# Shaping a nanobody against a DUF7660 protein

The target was a bacterial protein containing a DUF7660 domain. Its binding site spanned helices and loops, combining a patch of aromatic and aliphatic side chains with several acidic ones.

Target sequence: MSGSDDLDELLERVNDEQSFIAFIQALGADFALERTMNEPLSPYGLGALGWENGSVDAFLEAAGAWAIDSSRLVGADVSSANVWQRCASILLAGKFYE

Starting nanobody: QVQLQESGGGLVQAGGSLRLSCAASGRITSSNPMGWYRQAPGKEREFVATIRRLGITHYADSVKGRFTISRDNAKNTVYLQMNSLKPEDTAVYYCAAGGPYLTKKAMEKGAMDYWGQGTQVTVSS

The predicted pose of the binder on its target:
């Protein structure tokens, strides 16, 4: 299973509305896949595909927090090539950021 | 096959700085979390710092504000900049890498898949 690797590859290719929509759909499918796997939690208590934020509010709070934190990095260019990719990165952070 | 090679350890006076490097070979990308752990004599290995996808970093409370982890994806190398060193930072420092699905809690507990041989850091008073 390479869901996280597929998301990273899709993220790299996000550059317009169509590719952004494809990314959103892949991210949602990644969550749905983890829920349907019915696997025991890892020895460290988290899901098989690495989801750490499993409710809509936790996901959105994490995405927003990363967006704020990443825009404040001193000397850091938030290196997204374009606004669509920046938005996709923000959503990806919702999966696992705290 | 993944191999991790640490460098940059040594002897330094308290208040000084060191920069550790860890070069990864094999199939490691920005999707793989990497990090630093340390073990002092007679103690359990403990989490120091990790960097994961999107450049997200996490630090142990004992080093926050003094240590900075960074990654150069082009060189497949992770760094630990250690400032304001204290004698209690004396330890063997290990570089580690894990699978792309590792969570923050798993990394804090050291559930990494690949480990380096370690580099000694000694901070004298």
């Amino acid at each position: 299973m390479s869901g996280s690797d597929d998301l990273d590859e899709l993220l790299e290719r996000v550059n317009d509305e169509q590719s952004f929509i494809a990314f959103i759909q892949a991210l949602g499918a990644d969550f749905a896949l983890e829920r349907t796997m019915n696997e025991p939690l890892s020895p460290y208590g988290l899901g098989a595909l690495g989801w750490e934020n499993g409710s809509v509010d936790a996901f959105l709070e994490a995405a927003g927090a990363w967006a704020i934190d990443s825009s404040r990095l001193v000397g850091a260019d938030v290196s997204s090539a374009n606004v669509w990719q920046r938005c996709a990165s923000i959503l990806l952070a919702g999966k696992f950021y705290e | 096959q993944v191999q991790l090679q640490e460098s940059g350890g040594g002897l330094v006076q308290a208040g000084g700085s060191l920069r550790l490097s860890c070069a990864a070979s094999g199939r490691i990308t920005s999707s793989n979390p990497m990090g630093w752990y340390r073990q002092a004599p007679g103690k359990e290995r403990e989490f120091v710092a990790t960097i994961r996808r999107l450049g997200i970093t996490h630090y142990a409370d004992s080093v926050k504000g003094r240590f900075t982890i960074s990654r150069d994806n082009a060189k497949n190398t992770v760094y630990l900049q250690m400032n304001s060193l204290k004698p209690e930072d004396t330890a063997v420092y290990y570089c580690a890498a894990g699978g792309p699905y590792l969570t923050k809690k798993a990394m804090e507990k050291g559930a990494m898949d690949y480990w380096g041989q370690g580099t000694q850091v000694t901070v004298s008073s």

All structures and binding effects here were computed, not measured. Residues are numbered sequentially along each chain, without an antibody numbering scheme. Each trial made replacements in the parent, the best design up to that point.

## Trial 1: p.Thr103Ser

Thr103, in the binder's CDR3 loop, rested against target Leu46, Gly50 and Glu52. As I read the prediction, p.Thr103Ser was a loss for binding, and it was dropped. The variant could not be placed reliably on the target. Serine lacks threonine's methyl group, which may have supplied useful packing.

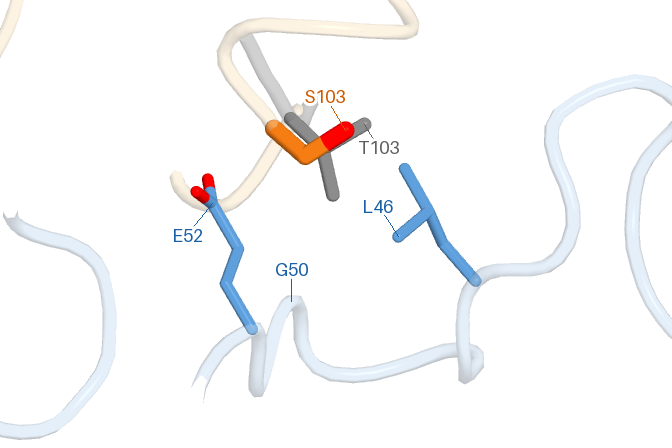
Replacement p.Thr103Ser, with the old side chain gray, the new one orange, and target Leu46, Gly50 and Glu52 blue. In every panel, a dashed line is a polar contact in that particular model; a bond that most other predictions lack is treated as absent in the text.

## Trial 2: p.Tyr101Asn

CDR3's Tyr101 hydrogen-bonded to the backbone of target Met1 and Gly3 and touched Ser4 and Leu49. In summary, p.Tyr101Asn was a large predicted improvement, and it entered the parent. Asparagine kept the Leu49 contact and hydrogen-bonded to Ser4. Binder Arg53 and Pro100 gained contacts with target Leu92 and Ser4, respectively, while binder Ala106 lost target Tyr44. A compact polar residue probably fitted this corner better than a ring.

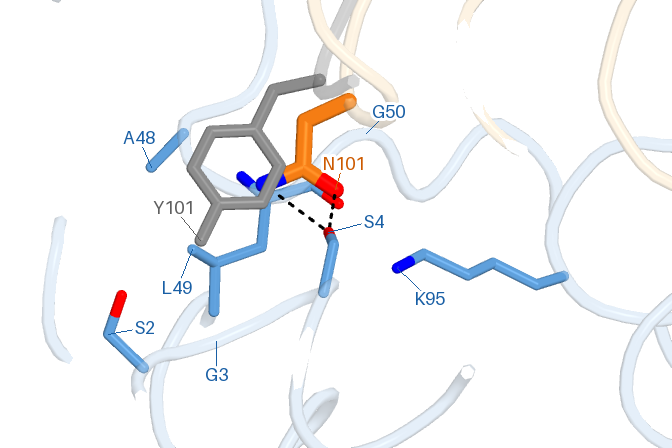
Replacement p.Tyr101Asn with target Gly3, Ser4 and Leu49.

## Trial 3: p.Ala106Ser

CDR3's Ala106 now only grazed target Leu46. With p.Ala106Ser, modelled binding held steady, and the parent stayed. Serine also just brushed Leu46, and binder Lys109 lost contact with target Tyr44. The added hydroxyl apparently found no partner.

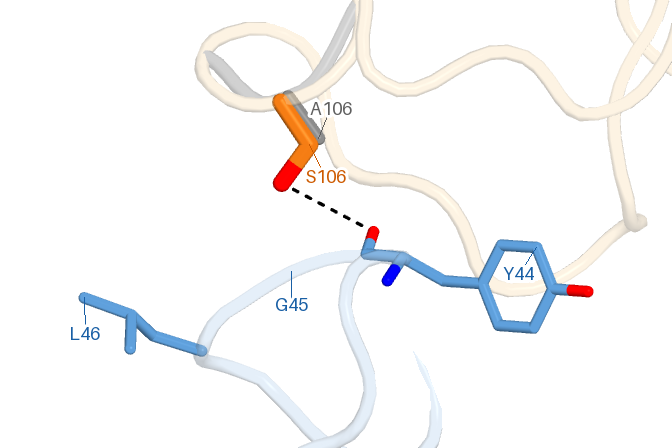
Replacement p.Ala106Ser with target Tyr44, Gly45 and Leu46.

## Trial 4: p.Lys109Ser

Lys109 in CDR3 lay against target Tyr44. When modelled, p.Lys109Ser appeared to leave binding unaffected, and it was not kept. Serine still touched Tyr44, and binder Arg53 gained a hydrogen bond to target Ser4. Lysine's length and charge seemed dispensable here.

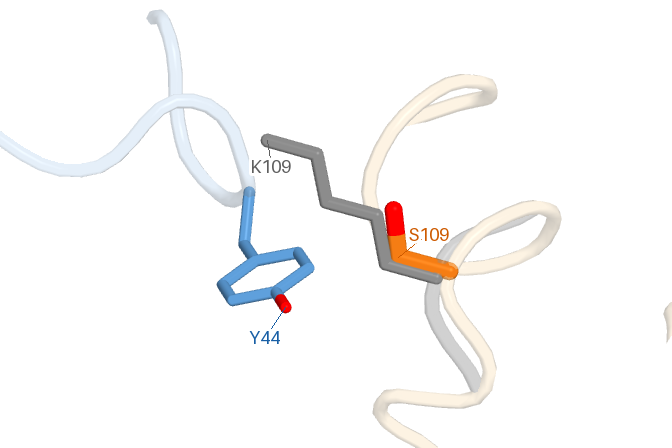
Replacement p.Lys109Ser with target Tyr44.

## Trial 5: p.Ala106Tyr

Binder Ala106, at the fringe of target Leu46, next became a bulky tyrosine. I see p.Ala106Tyr as a non-event for predicted binding, and alanine remained. Tyrosine found no stable contact. Binder Leu54 gained target Ser89, while binder Lys109 lost target Tyr44. Position 106 probably contributed little.

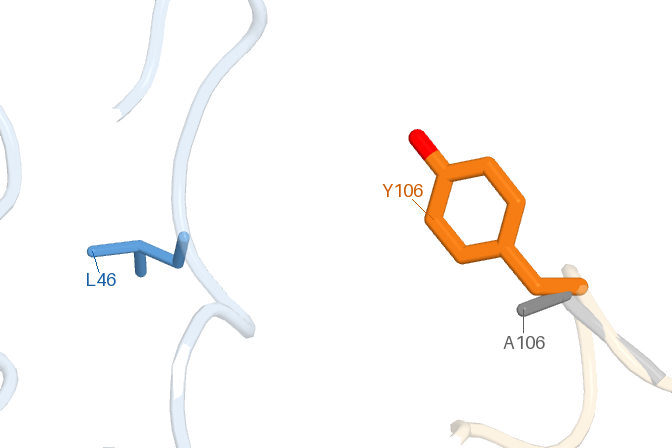
Replacement p.Ala106Tyr with target Leu46.

## Trial 6: p.Ser31Lys and p.Arg53His

CDR1's Ser31 hydrogen-bonded to target Asp8. CDR2's Arg53 formed a salt bridge with that aspartate and touched target Leu92 and Phe96, close to the positive Lys95. The pair amounted to a large predicted setback and was discarded.

Both new residues touched Asp8, but His53 offered a hydrogen bond in place of the salt bridge and lost both hydrophobic contacts. Binder Leu54 gained a backbone hydrogen bond to target Trp66 and contact with Ser89. Histidine, shorter and mostly uncharged, was a plausible cause, though neither replacement was tested alone.

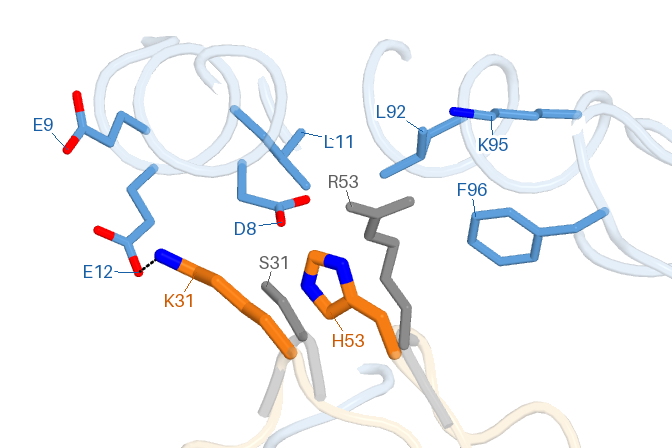
Replacements p.Ser31Lys and p.Arg53His with target Asp8, Leu92, Lys95 and Phe96.

## Trial 7: p.Ile56Tyr and p.Lys104Tyr

CDR2's Ile56 nestled against target Trp66, Phe96 and Tyr97. CDR3's Lys104 made a salt bridge with target Glu98 and a backbone hydrogen bond to Glu52. With tyrosine at both positions, computed binding dropped sharply, and the parent stood. No dependable bound structure emerged. Crowding among the aromatics, loss of the charge pair, or both could have been responsible.

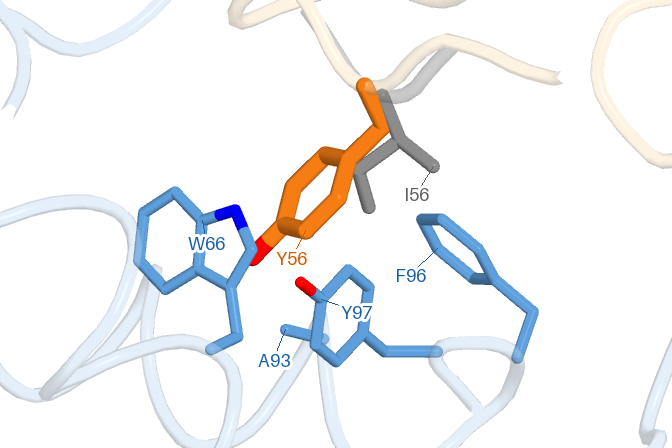
Replacement p.Ile56Tyr, overlaid on the parent's pose, with target Trp66, Phe96 and Tyr97.

## Trial 8: p.Ser31Thr and p.Arg53Lys

Binder Ser31 and Arg53, the partners of target Asp8, became threonine and lysine. The modelled pair appeared to enhance binding, and both were carried forward.

Thr31 touched Asp8 without the hydrogen bond. Lys53 kept the salt bridge and the contact with target Phe96, while losing Leu92 and the close approach to Lys95. Binder Leu54 gained a backbone hydrogen bond to target Trp66. Set beside trial 6, this suggested that position 53 needed a positive charge, perhaps best kept clear of Lys95, although the credit could not be divided.

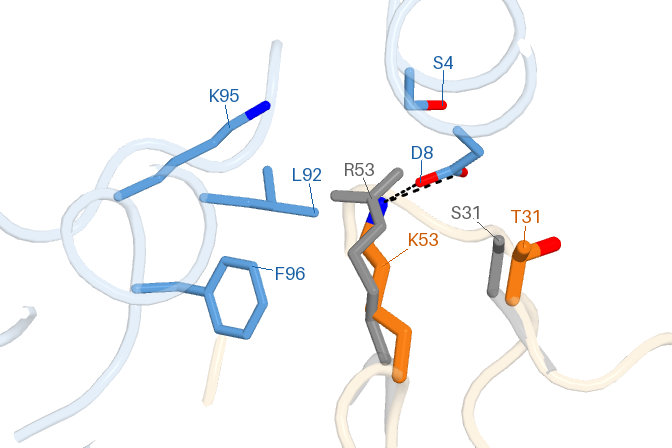
Replacements p.Ser31Thr and p.Arg53Lys with target Asp8, Lys95 and Phe96.

## Trial 9: p.Ile56Val and p.Lys105Ala

Binder Ile56 touched target Trp66, Phe96 and Tyr97, whereas CDR3's Lys105 had no lasting contact. To my eye, this pair made no real difference to predicted binding, and neither was kept. Valine gave up Trp66 but held the other rings, and Ala105 stayed unengaged. A smaller branched residue seemed sufficient at position 56.

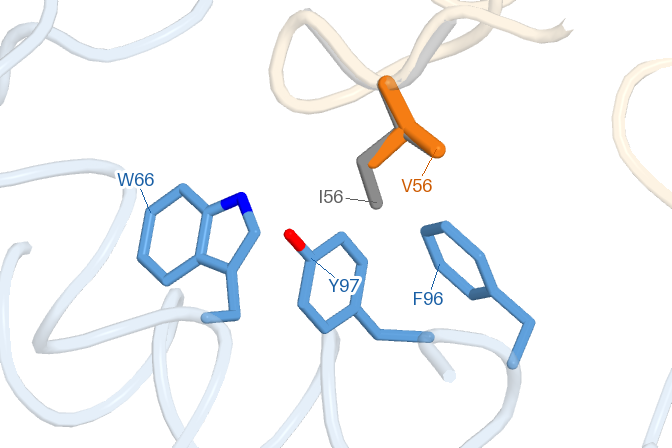
Replacement p.Ile56Val with target Trp66, Phe96 and Tyr97.

## Trial 10: p.Ser30Asn and p.Ile56Leu

CDR1's Ser30 had no steady partner, while binder Ile56 still sat on the target's aromatic patch. The computed verdict was a major setback, and the pair was rejected.

Asn30 made no stable contact, and Leu56 retained target Phe96 and Tyr97. Binder Arg52 gained a hydrogen bond to the Phe96 backbone, and binder Thr103 reached target Leu46. Since valine had lost Trp66 without apparent cost, these contacts did not explain the drop.

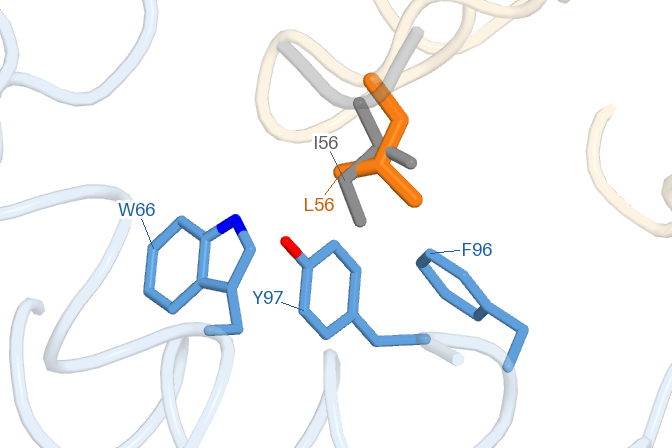
Replacement p.Ile56Leu with target Trp66, Phe96 and Tyr97.

## Trial 11: p.Ile56Val and p.Met107Leu

Binder Ile56, on the same patch, again became valine, while CDR3's Met107, which had no firm target contact, became leucine. Predicted binding rose, and both joined the parent. Val56 touched target Phe96 and Tyr97, and Leu107 remained unengaged. The contrast with trial 9 hinted at an indirect effect on CDR3, but the contacts offered no explanation.

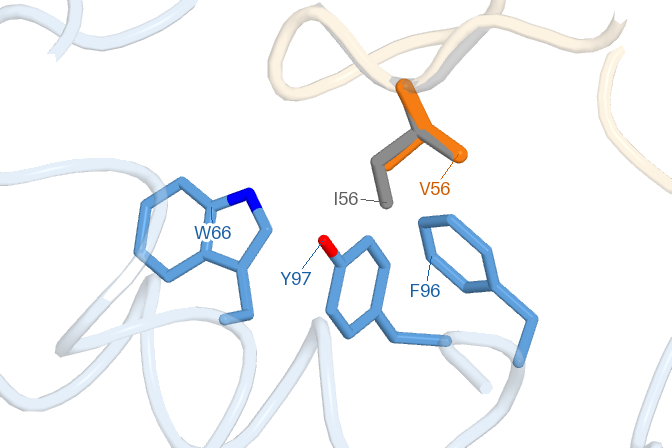
Replacement p.Ile56Val beside target Trp66, Phe96 and Tyr97.

## Trial 12: p.Leu54Asp

CDR2's Leu54 sat among target Trp66, Leu92, Ala93 and Phe96, its backbone hydrogen-bonded to Trp66. In the model, p.Leu54Asp appeared to impair binding severely, so leucine stayed. The variant had no trustworthy placement. Burying a charged carboxylate among nonpolar side chains is costly, which likely explained the result.

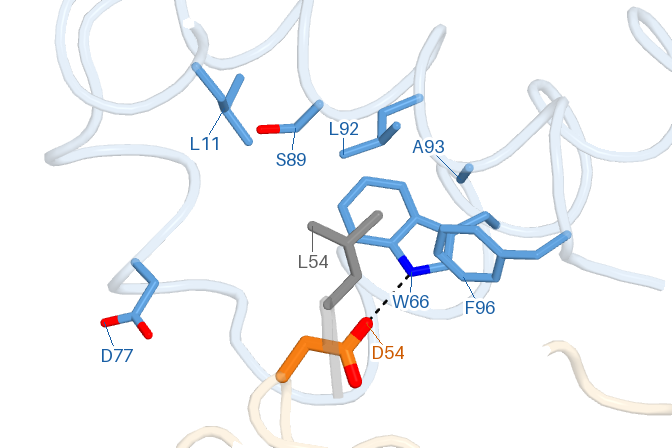
Replacement p.Leu54Asp with target Trp66, Leu92, Ala93 and Phe96.

## Trial 13: p.Asn101Tyr and p.Lys105Ile

Binder Asn101 hydrogen-bonded to target Ser4 and touched Leu49, while binder Lys105 skimmed target Tyr44. I read this pair as a predicted loss for binding, and it was set aside. Tyrosine kept Leu49 but lost the hydrogen bond, and Ile105 had no stable partner. This agreed with trial 2's preference for asparagine, though isoleucine may have contributed.

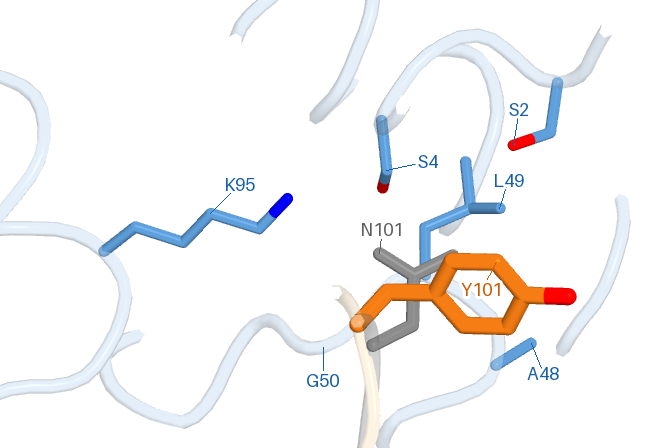
Replacement p.Asn101Tyr with target Ser4 and Leu49.

## Trial 14: p.Gly55Ala and p.Thr103Ile

CDR2's Gly55 lightly brushed target Asp77 and Val78, and binder Thr103 leaned on target Gly50 and Glu52. Overall, the prediction was a neutral change, and the parent was retained. Ala55 settled against Asp77, while Ile103 added target Leu46. Position 103 seemed to tolerate a larger branched residue, but the extra contacts brought no net benefit.

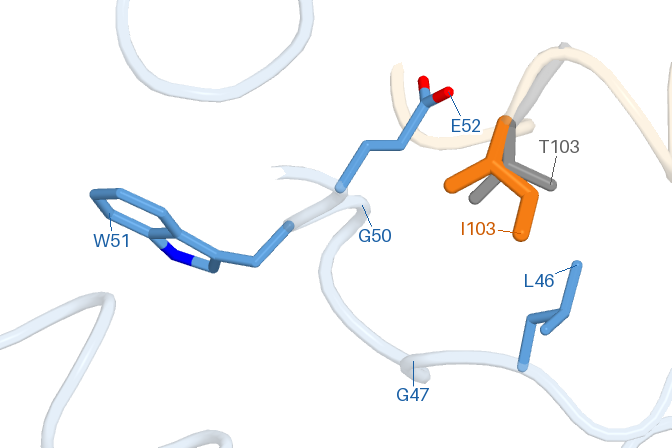
Replacement p.Thr103Ile with target Leu46, Gly50 and Glu52.

## Trial 15: p.Ile51His and p.His58Lys

In CDR2, Ile51 scarcely reached target Asp77, and His58 grazed target Glu98. With both replaced, modelled binding fell, and neither was adopted. Yet His51 hydrogen-bonded to Asp77, and Lys58 formed a salt bridge with Glu98, so the contacts did not account for the loss. Isoleucine may have been supporting the nanobody's own fold.

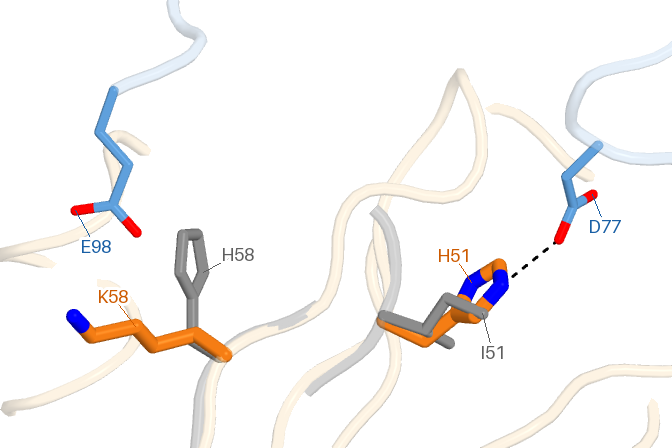
Replacements p.Ile51His and p.His58Lys with target Asp77 and Glu98.

## Trial 16: p.Gly55Asp and p.Pro100Glu

Binder Gly55 made glancing contact with target Asp77 and Val78, as did CDR3's Pro100 with target Asp5 and Asp8. Modelled together, the replacements appeared to impair binding and were dropped. Asp55 found no steady partner, and Glu100 sat close to Asp8. Charge repulsion was a likely cause, though removing glycine and proline could also have altered the loops.

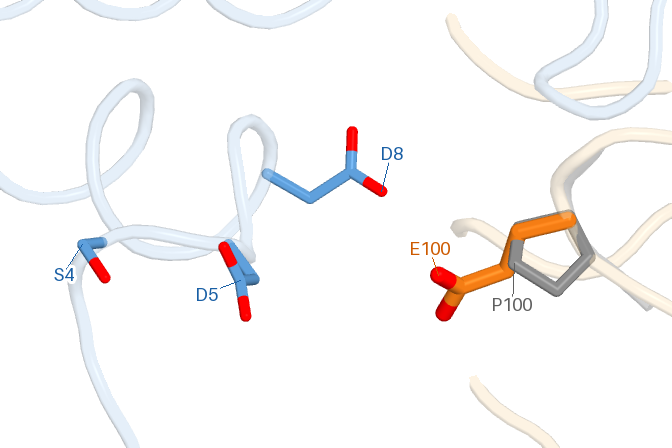
Replacement p.Pro100Glu with target Ser4, Asp5 and Asp8.

## What this target wants from a binder

The best design came from trial 11 and carried p.Ser31Thr, p.Arg53Lys, p.Ile56Val, p.Tyr101Asn and p.Met107Leu. It was predicted to bind far better than the start, with moderate confidence in its interface.

Final sequence: QVQLQESGGGLVQAGGSLRLSCAASGRITSTNPMGWYRQAPGKEREFVATIRKLGVTHYADSVKGRFTISRDNAKNTVYLQMNSLKPEDTAVYYCAAGGPNLTKKALEKGAMDYWGQGTQVTVSS

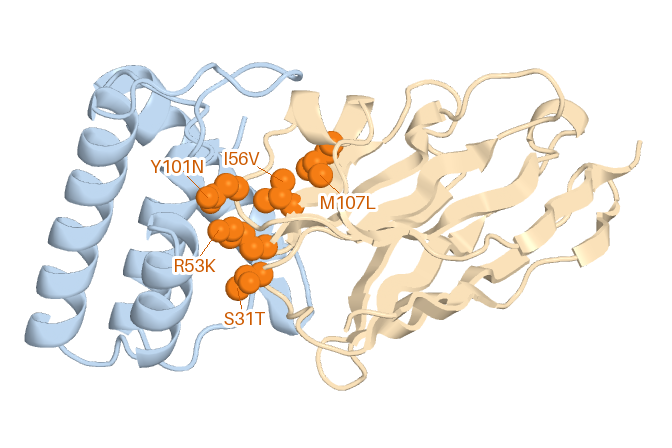
The final complex, with the target pale blue, the binder pale orange, and side chains that differ from the start as orange spheres.

The predictions favored a hydrophobic center flanked by positive charges. In the center, binder Leu54 covered target Trp66, Leu92, Ala93 and Phe96, with valine or isoleucine at position 56 against Phe96 and Tyr97. Around it, binder Arg52, Lys53, Lys104 and framework Arg71 paired with target Glu52, Asp8, Glu98 and Asp77, respectively. In CDR3, the models preferred a compact, hydrogen-bonding asparagine at 101 and a branched residue at 103, while positions 106 and 109 were forgiving.

The predictions argued against aspartate at binder position 54, tyrosine at 101 and serine at 103. Less certainly, because the replacements came in pairs, they also disfavored removing the positive charge at 53 or 104, placing leucine or tyrosine at 56, and adding acidic residues beside the target's aspartates.